# Side-chain replacements in a nanobody designed against a peptidase M1 domain-containing protein

The target was peptidase M1 leukotriene A4 hydrolase/aminopeptidase C-terminal domain-containing protein, from Boreoeutheria.

Target sequence: RAGGATALSAGSGARLSPSPIAGEPLQRELQALAECGLAQQVSAEVAKWVRVNRRPRKRKRKDREEVFEKLLPDQLVLLLEHLLEQKTVTPRTLQSLERIYRLSEQDAEVRHRWCELIVKHKYTKAYRDVERFLQEDQAMGIYLYGELMLSEDPRQQHLALRCFELSREQMDKSSAEVVAEMLF

Starting nanobody, numbered sequentially along the chain: QVQLVESGGGLVQAGGSLRLSCAASESTSGFFNMGWFRQAPGPEREFVATIVLDTGTTYYRNSVKGRFTISRDNAKNTVYLQMNNMKPEDTAVYYCAARRTEGGLKAKYFDYWGQGTQVTVSS

The predicted pose of the binder on its target:
């Protein structure tokens, strides 16, 4: 890891201070180092989750449980995007992801990827999170409606229909028409 | 094997009402939902309304919601479409359709179809 508390929390993503004394080249280098540290932390977290996901049910008797780090929202998005590349993520792993990072309570960008994992792996225990997301974030919800319908999974298609009926009157007209064309 | 027979089509003035019926030749207990599609001059059958036979849950195309009501009588193996406040754009051949499994409402997902009944709305 690039360093403990590193400048990753010091606003590597914000860069709100536009005029440092060192000039622009040094500012870009400091930004790149902070972003590298944040990305390295995500890569390490991905490796832990891949190991957890592939681990057989029989536990290593003397090995300790994986220790997961607190991640920033942007790091959670990257983590979940990497996990979306996995062919299979077990229900046990999905349950642990949600619990450890409190995914259902995160911001819309994180919850969008969490919902994509739920849909991709048909994780029915968390379909309530998909329903809530579609009702609360209508701008990003259009893409999730598309994913639910593309799966051709009957339960997911019915979930999309139910969610749309609950929210269609609160949607702007053009968005509602787009979703209706996906469903009907 | 299973036949769906529509009735109740015809001519109606704008603002008027019409009620369509669709009777199944056998028990509808094997179907998940039944509903109505329509085809105006043009290539596509468009979804109008469906009812989940077990629960009575209904779905409607946006343009007919509030004007059309789908209902069922499972004892008669029949589904009804009450069409109120009809408009010229409702003019079409109306088809009854059914499917055995849960899923989407596109025409391609429905396995059983009636012959259709003409509905014409004059201005």
């Amino acid at each position: 890891r690039a360093g403990g508390a590193t400048a990753l929390s010091a606003g590597s993503g914000a860069r709100l201070s536009p005029s440092p004394i060192a000039g622009e080249p040094l500012q870009r280098e400091l930004q790149a180092l902070a972003e590298c540290g944040l990305a390295q932390q995500v890569s390490a977290e991905v490796a832990k989750w891949v190991r957890v996901n592939r681990r057989p049910r029989k536990r290593k008797r003397k090995d300790r449980e994986e220790v997961f780090e607190k991640l920033l929202p942007d790091q959670l998005v990257l983590l979940l995007e990497h996990l979306l590349e996995q062919k299979t993520v077990t229900p046990r792993t999905l349950q642990s992801l949600e619990r450890i990072y409190r995914l259902s309570e995160q911001d819309a960008e994180v919850r969008h990827r969490w919902c994509e994992l739920i849909v991709k792996h048909k994780y029915t225990k968390a379909y309530r999170d998909v329903e809530r997301f579609l009702q609360e974030d209508q701008a990003m919800g259009i893409y999730l409606y598309g994913e639910l319908m593309l799966s051709e999974d009957p339960r997911q298609q019915h979930l999309a229909l139910r969610c749309f009926e609950l929210s269609r009157e609160q949607m702007d007209k053009s968005s509602a028409e787009v979703v209706a064309e996906m469903l009907f | 094997q299973v036949q769906l027979v529509e009735s109740g089509g015809g001519l109606v003035q704008a603002g008027g009402s019409l009620r369509l019926s669709c009777a199944a030749s056998e028990s509808t207990s094997g179907f998940f939902n039944m509903g109505w599609f329509r085809q105006a001059p043009g290539p596509e059958r468009e979804f109008v309304a469906t009812i989940v036979l077990d629960t009575g849950t209904t779905y409607y195309r946006n343009s007919v919601k509030g004007r059309f009501t789908i209902s069922r009588d499972n004892a008669k193996n029949t589904v009804y479409l009450q069409m109120n406040n009809m408009k010229p754009e409702d003019t079409a051949v109306y088809y009854c359709a059914a499917r055995r499994t849960e899923g989407g409402l596109k025409a391609k997902y429905f396995d059983y179809w009636g012959q259709g009944t003409q509905v014409t709305v004059s201005s």

All structures and binding outcomes described here were estimated by computation, and none was measured.

## 1. V52E

The V52E candidate was predicted to perform better than the starting design. In the binder's CDR2, Val52 had made no stable contact, whereas Glu52 hydrogen-bonded to target His158, a pairing that suits a carboxylate and an imidazole. Binder Glu102 gave up its own bond to that histidine and settled against target Arg155, while binder Phe32 gained contact with His158. V52E was carried forward.

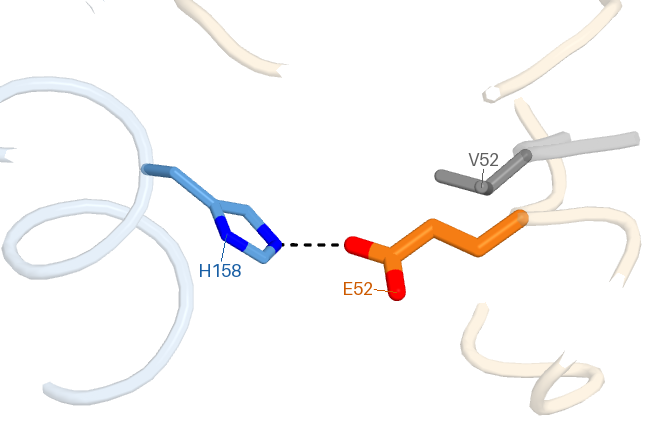
V52E beside target His158, with the old side chain gray, the new one orange and target residues blue. Each close-up shows one of several predicted models, with close polar atoms joined by dashes; the text counts only contacts that most of the models share.

## 2. E52I + K106R

Following E52I + K106R, predicted binding was far weaker than for the parent sequence, and no reliable pose emerged. Isoleucine could not supply the hydrogen bond from binder Glu52 to target His158. Arginine kept the charge of CDR3 Lys106, which had rested on target Phe184, but added bulk. Either replacement could have been responsible.

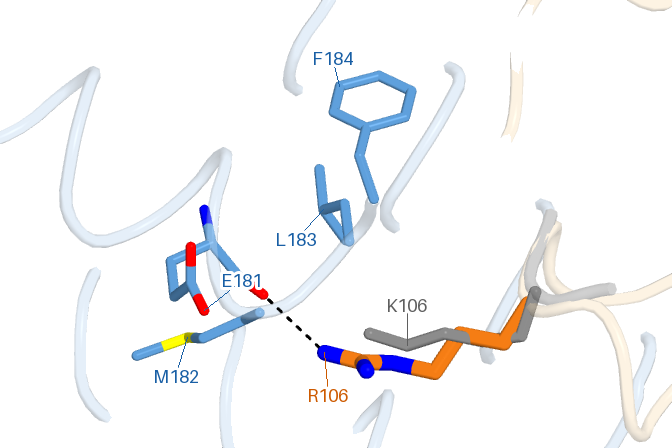
K106R near target Glu181, Met182, Leu183 and Phe184.

## 3. E52Y + L105M

With E52Y + L105M, the computed outcome was a decline in binding. Binder Tyr52 lay against target His158 without hydrogen-bonding to it, and the contacts of binder Phe32 with His158 and binder Glu102 with target Arg155 disappeared. Met105 touched target Leu161 and Phe184 just as leucine had. This pointed toward position 52 as the cause, although neither replacement was tested alone.

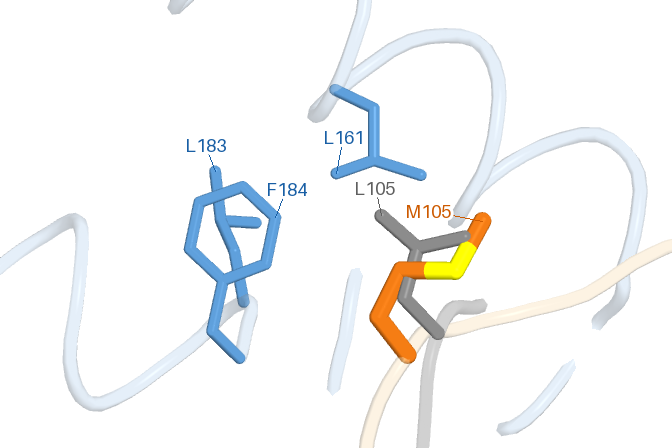
L105M with target Leu161, Leu183 and Phe184.

## 4. T57S + G103D

The T57S + G103D candidate's predicted affinity decreased sharply, leaving no dependable pose. Binder Thr57 had lacked a lasting contact, but CDR3 Gly103 had grazed target Pro154, Gln157, His158 and Leu161. A charged side chain so close to this helix may have been hard to accommodate, though a contribution from T57S could not be excluded.

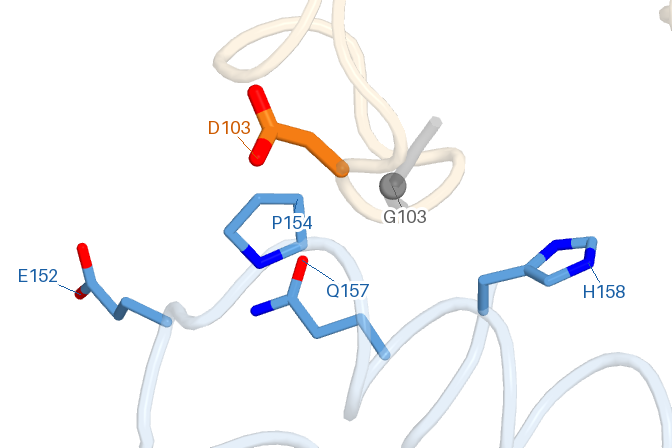
G103D with target Glu152, Pro154, Gln157 and His158.

## 5. T28I + L105A

For T28I + L105A, modelled binding improved. Binder residue 28, in CDR1, formed no persistent contact in either form, and the smaller Ala105 still reached target Leu161 and Phe184. Hydrogen bonds appeared from the binder's Tyr60 backbone to target Arg168, from binder Glu102 to target His158, and from binder Lys106 to the target's Met182 backbone. Less bulk at 105 may have let the binder seat more closely, but that effect was not isolated. Both replacements entered the parent sequence.

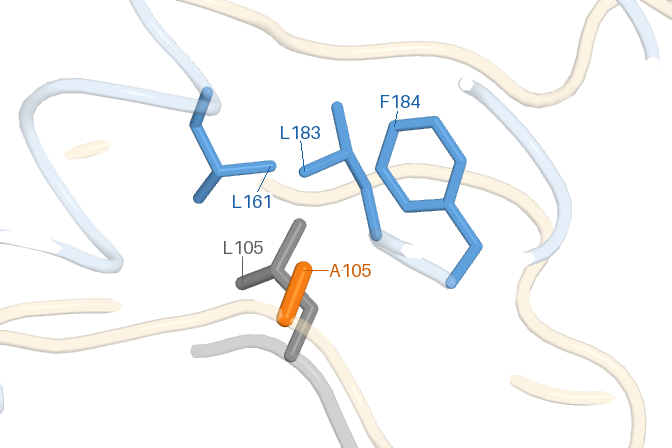
L105A with target Leu161, Leu183 and Phe184.

## 6. G103P

The model suggested that G103P severely hindered recognition of the target, and no convincing complex was obtained. Binder Gly103 had only brushed target Pro154, Gln157, His158 and Leu161, yet replacing it alone was enough. Proline adds a ring and restricts the backbone, so the loop probably depended on glycine's small size, its flexibility or both.

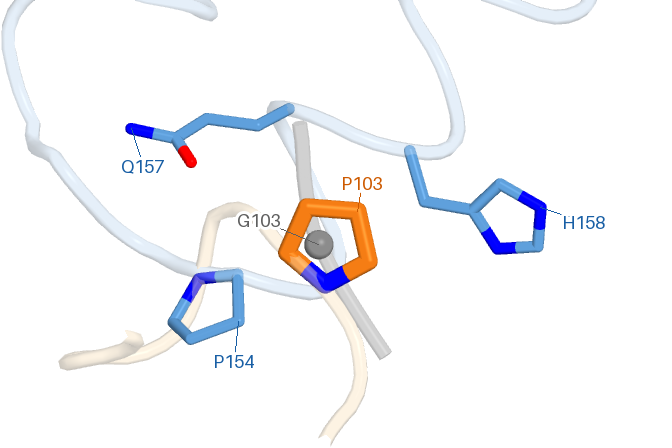
G103P laid onto the parent sequence's pose, with target Pro154, Gln157 and His158.

## 7. Y59W + E102F + G103T + A105W

The Y59W + E102F + G103T + A105W candidate was predicted to perform far worse than the parent sequence and could not be placed with confidence. Binder Tyr59 had covered target Leu161, Arg162 and Glu165, binder Glu102 had bonded to target His158, and binder Gly103 and Ala105 had sat near target Leu161. Every replacement added volume, making crowding plausible without singling out one position.

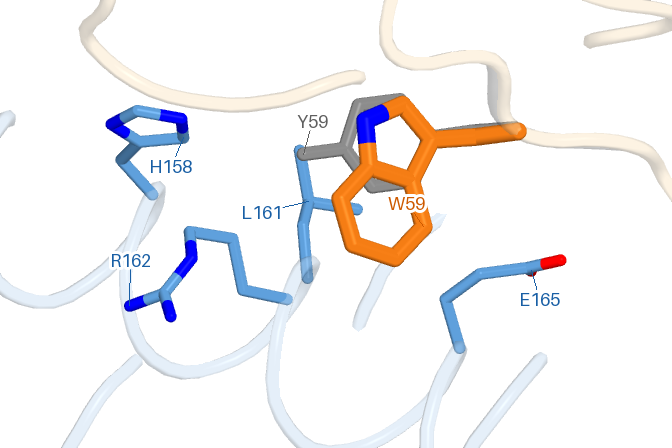
Y59W laid onto the parent sequence's pose, with target His158, Leu161, Arg162 and Glu165.

## 8. Y59H + G104R + K106F + K108A

Following Y59H + G104R + K106F + K108A, the binder was expected to bind much more weakly, with no settled pose. Histidine offered a smaller ring than binder Tyr59, and arginine put a long side chain where binder Gly104 had skimmed the target helix. Phe106 could not reproduce lysine's side-chain bond to the target's Met182 backbone, and Ala108 removed a positive charge near target Glu152. These effects could not be separated.

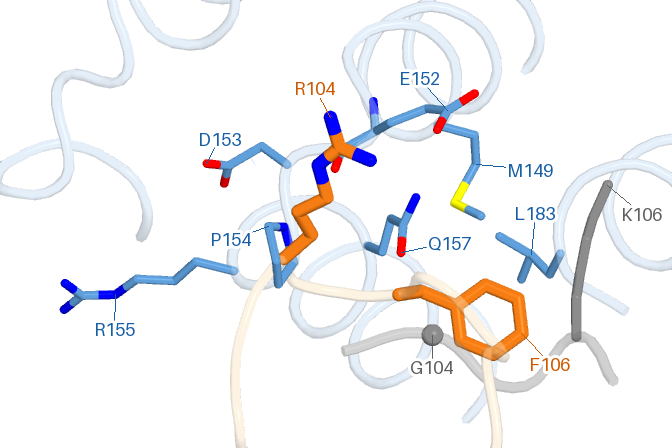
G104R and K106F laid onto the parent sequence's pose, with target Met149, Glu152, Asp153, Pro154, Arg155, Gln157 and Leu183.

## 9. S29F + E52I + R100Q + A105L

The replacements S29F + E52I + R100Q + A105L produced a large decline in computed binding and no trustworthy pose. Binder Ser29 and Arg100 had not engaged the target consistently. Ile52 again removed the group that bonded to target His158, while Leu105 restored bulk beside target Leu161 and Phe184. Leucine had been compatible with a pose earlier, so it seemed an insufficient explanation by itself.

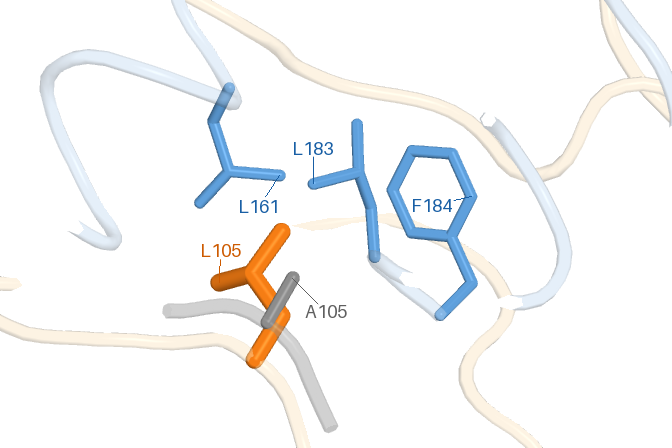
A105L with target Leu161, Leu183 and Phe184.

## 10. E102L

The E102L candidate's predicted affinity was roughly maintained. Binder Leu102 lost the glutamate's hydrogen bond to target His158, but kept contact with target Arg155 and His158 and added Pro154. Nonpolar packing apparently compensated for the polar interaction. The parent sequence retained Glu102.

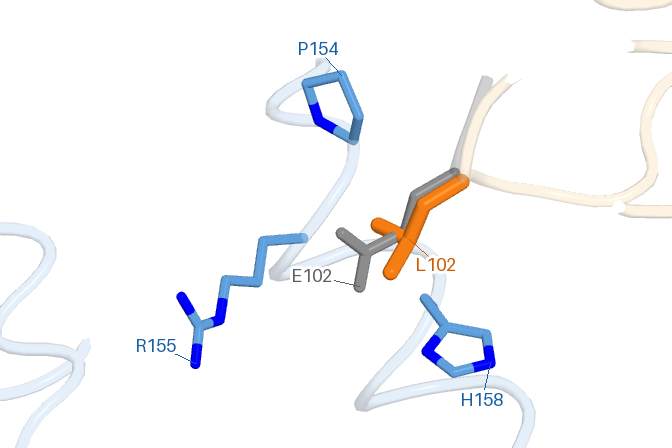
E102L with target Pro154, Arg155 and His158.

## 11. E52T + A105G + K108L + Y109Q

For E52T + A105G + K108L + Y109Q, modelled binding worsened and the binder adopted a different pose. Binder Thr52 met target Glu165 instead of His158, and binder Gly105 left target Leu161 and Phe184, only grazing Glu152 and Pro154. Binder Leu108 lay against target Gln157, but Gln109 lost the packing and hydrogen bond that Tyr109 had made there. Removing several anchors together probably allowed the shift.

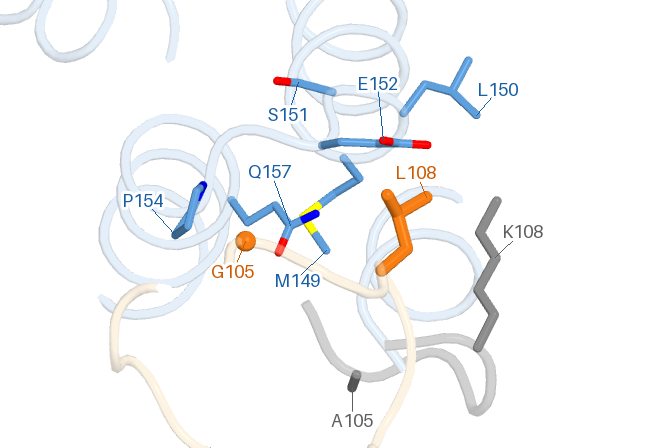
K108L and A105G, with the parent binder laid onto the candidate's pose, near target Met149, Leu150, Ser151, Glu152, Pro154 and Gln157.

## 12. E102D + K108R

The model suggested that E102D + K108R hindered recognition. Binder Arg108 formed a salt bridge with target Glu152, which lysine had scarcely reached. The shorter Asp102, however, lost the bond to target His158 and made only glancing contact with Pro154, Arg155 and His158. Because leucine had been tolerated at 102, lost packing seemed a likelier cause than the lost bond, although the two replacements were not separated.

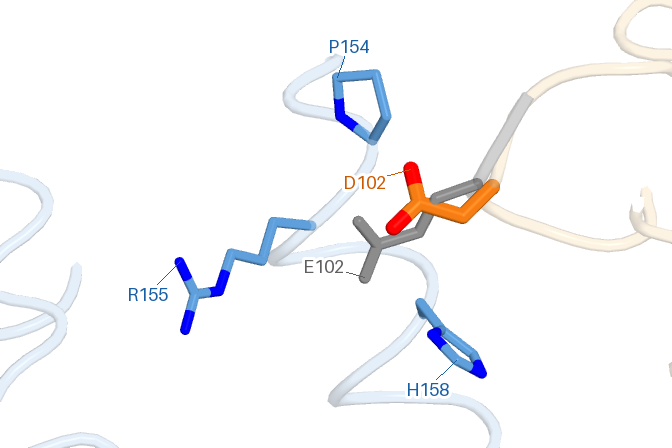
E102D with target Pro154, Arg155 and His158.

## 13. E52Q + K106L

The E52Q + K106L candidate was predicted to perform far below the parent sequence, yielding no credible pose. Glutamine preserved the shape of binder Glu52 but removed its charge beside target His158. Leucine lacked the amine with which binder Lys106, lying along target Leu183 and Phe184, could bond to the Met182 backbone. Either charge, or both, may have mattered.

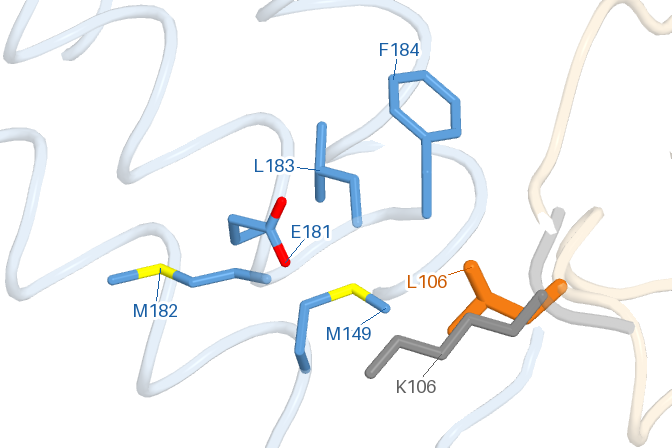
K106L laid onto the parent sequence's pose, with target Met149, Glu181, Met182, Leu183 and Phe184.

## 14. N33S + T55D + T57K + E102L

Following N33S + T55D + T57K + E102L, the binder was predicted to bind more strongly. Binder residues 33 and 55 made no steady contact before or after. Binder Lys57 gained packing against target Glu165, a favorable charge match although no salt bridge was seen, and Leu102 again covered target Pro154, Arg155 and His158. Since E102L alone had been neutral, the gain presumably involved the other replacements, perhaps T57K. All four were carried forward.

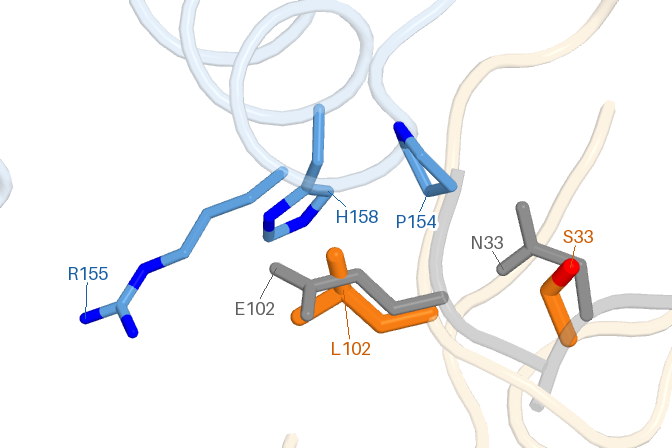
E102L and N33S, with target Pro154, Arg155 and His158.

## 15. F32Y + T58N

With F32Y + T58N, the computed outcome was weaker binding. Binder Tyr32 kept phenylalanine's contact with target His158 and added a hydrogen bond, while binder Asn58, like threonine, hardly reached target Glu165. The neighboring Lys57 lost its contact with Glu165, which may have outweighed the new bond.

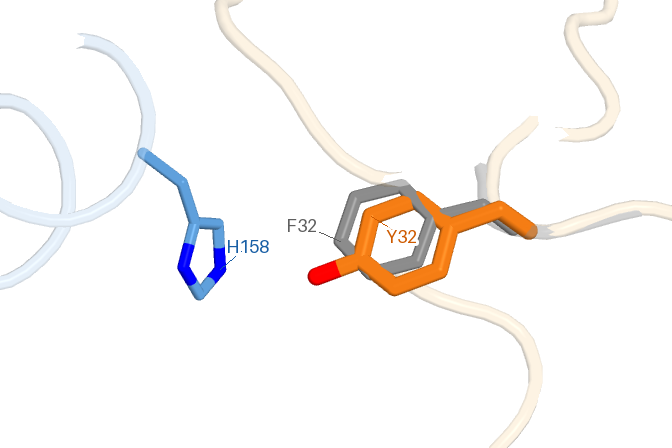
F32Y beside target His158.

## 16. G103S

The G103S candidate's predicted affinity decreased. Binder Ser103 pressed against target Pro154, where glycine had only skimmed Pro154, His158 and Leu161, and binder Lys57 again lost target Glu165. Even this small side chain may have displaced the binder, consistent with the decline in every candidate that replaced Gly103.

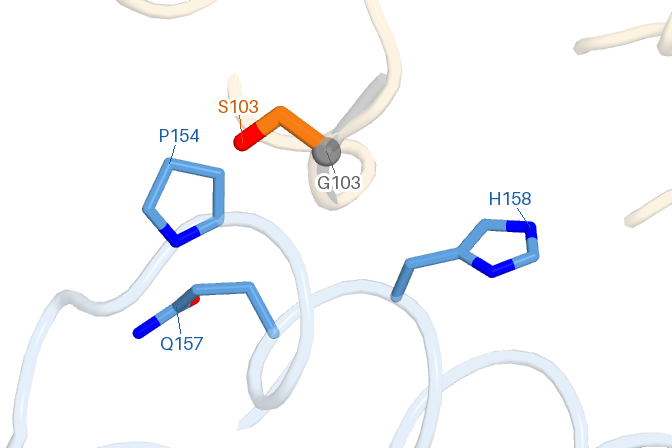
G103S with target Pro154, Gln157 and His158.

## Final design and target preferences

Candidate 14 was the best overall, carrying T28I + N33S + V52E + T55D + T57K + E102L + L105A. It was predicted to bind far better than the starting design, with moderate confidence in its interface.

Final sequence: QVQLVESGGGLVQAGGSLRLSCAASESISGFFSMGWFRQAPGPEREFVATIELDDGKTYYRNSVKGRFTISRDNAKNTVYLQMNNMKPEDTAVYYCAARRTLGGAKAKYFDYWGQGTQVTVSS

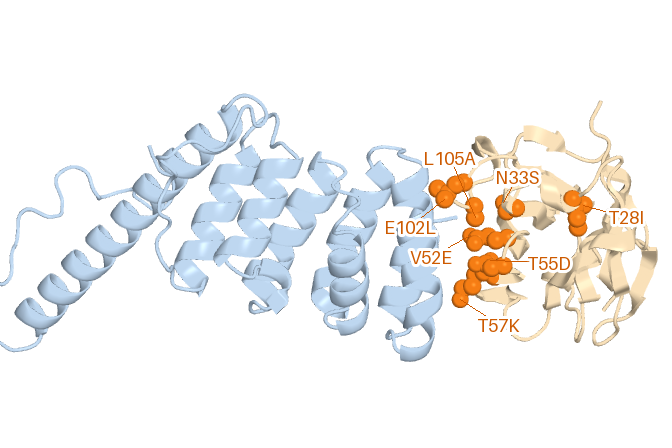
The final complex, with the target pale blue, the binder pale orange and side chains that differ from the start as orange spheres.

The predictions favored a binder that surrounded target His158 with Glu52, Phe32 and Leu102. Glutamate at 52 was the only replacement shown to help on its own, and every candidate that removed it declined, though always alongside other replacements. Position 102 accepted glutamate or leucine, apparently needing enough reach to pack on target Arg155 and His158.

Farther along the helix, the favored design placed Tyr59 over target Leu161, Arg162 and Glu165, with Lys57 and framework Lys65 meeting Glu165. Binder Asn62 and the Tyr60 backbone bonded to target Arg168. At the target's C-terminus, Phe184 met binder Phe47, a small nonpolar Ala105 and Lys106, which also bonded to the Met182 backbone. Binder Lys108 formed a salt bridge with target Glu152, and Tyr109 bonded to Glu152 and Gln157. Support for these positions came from contacts and combined replacements only.

The predictions argued most directly against replacing binder Gly103, and more tentatively against replacing Glu52 or Lys106, shortening residue 102, or adding bulk to several interface positions at once. They favored preserving this close fit, since a new hydrogen bond or salt bridge did not improve candidates that lost packing elsewhere.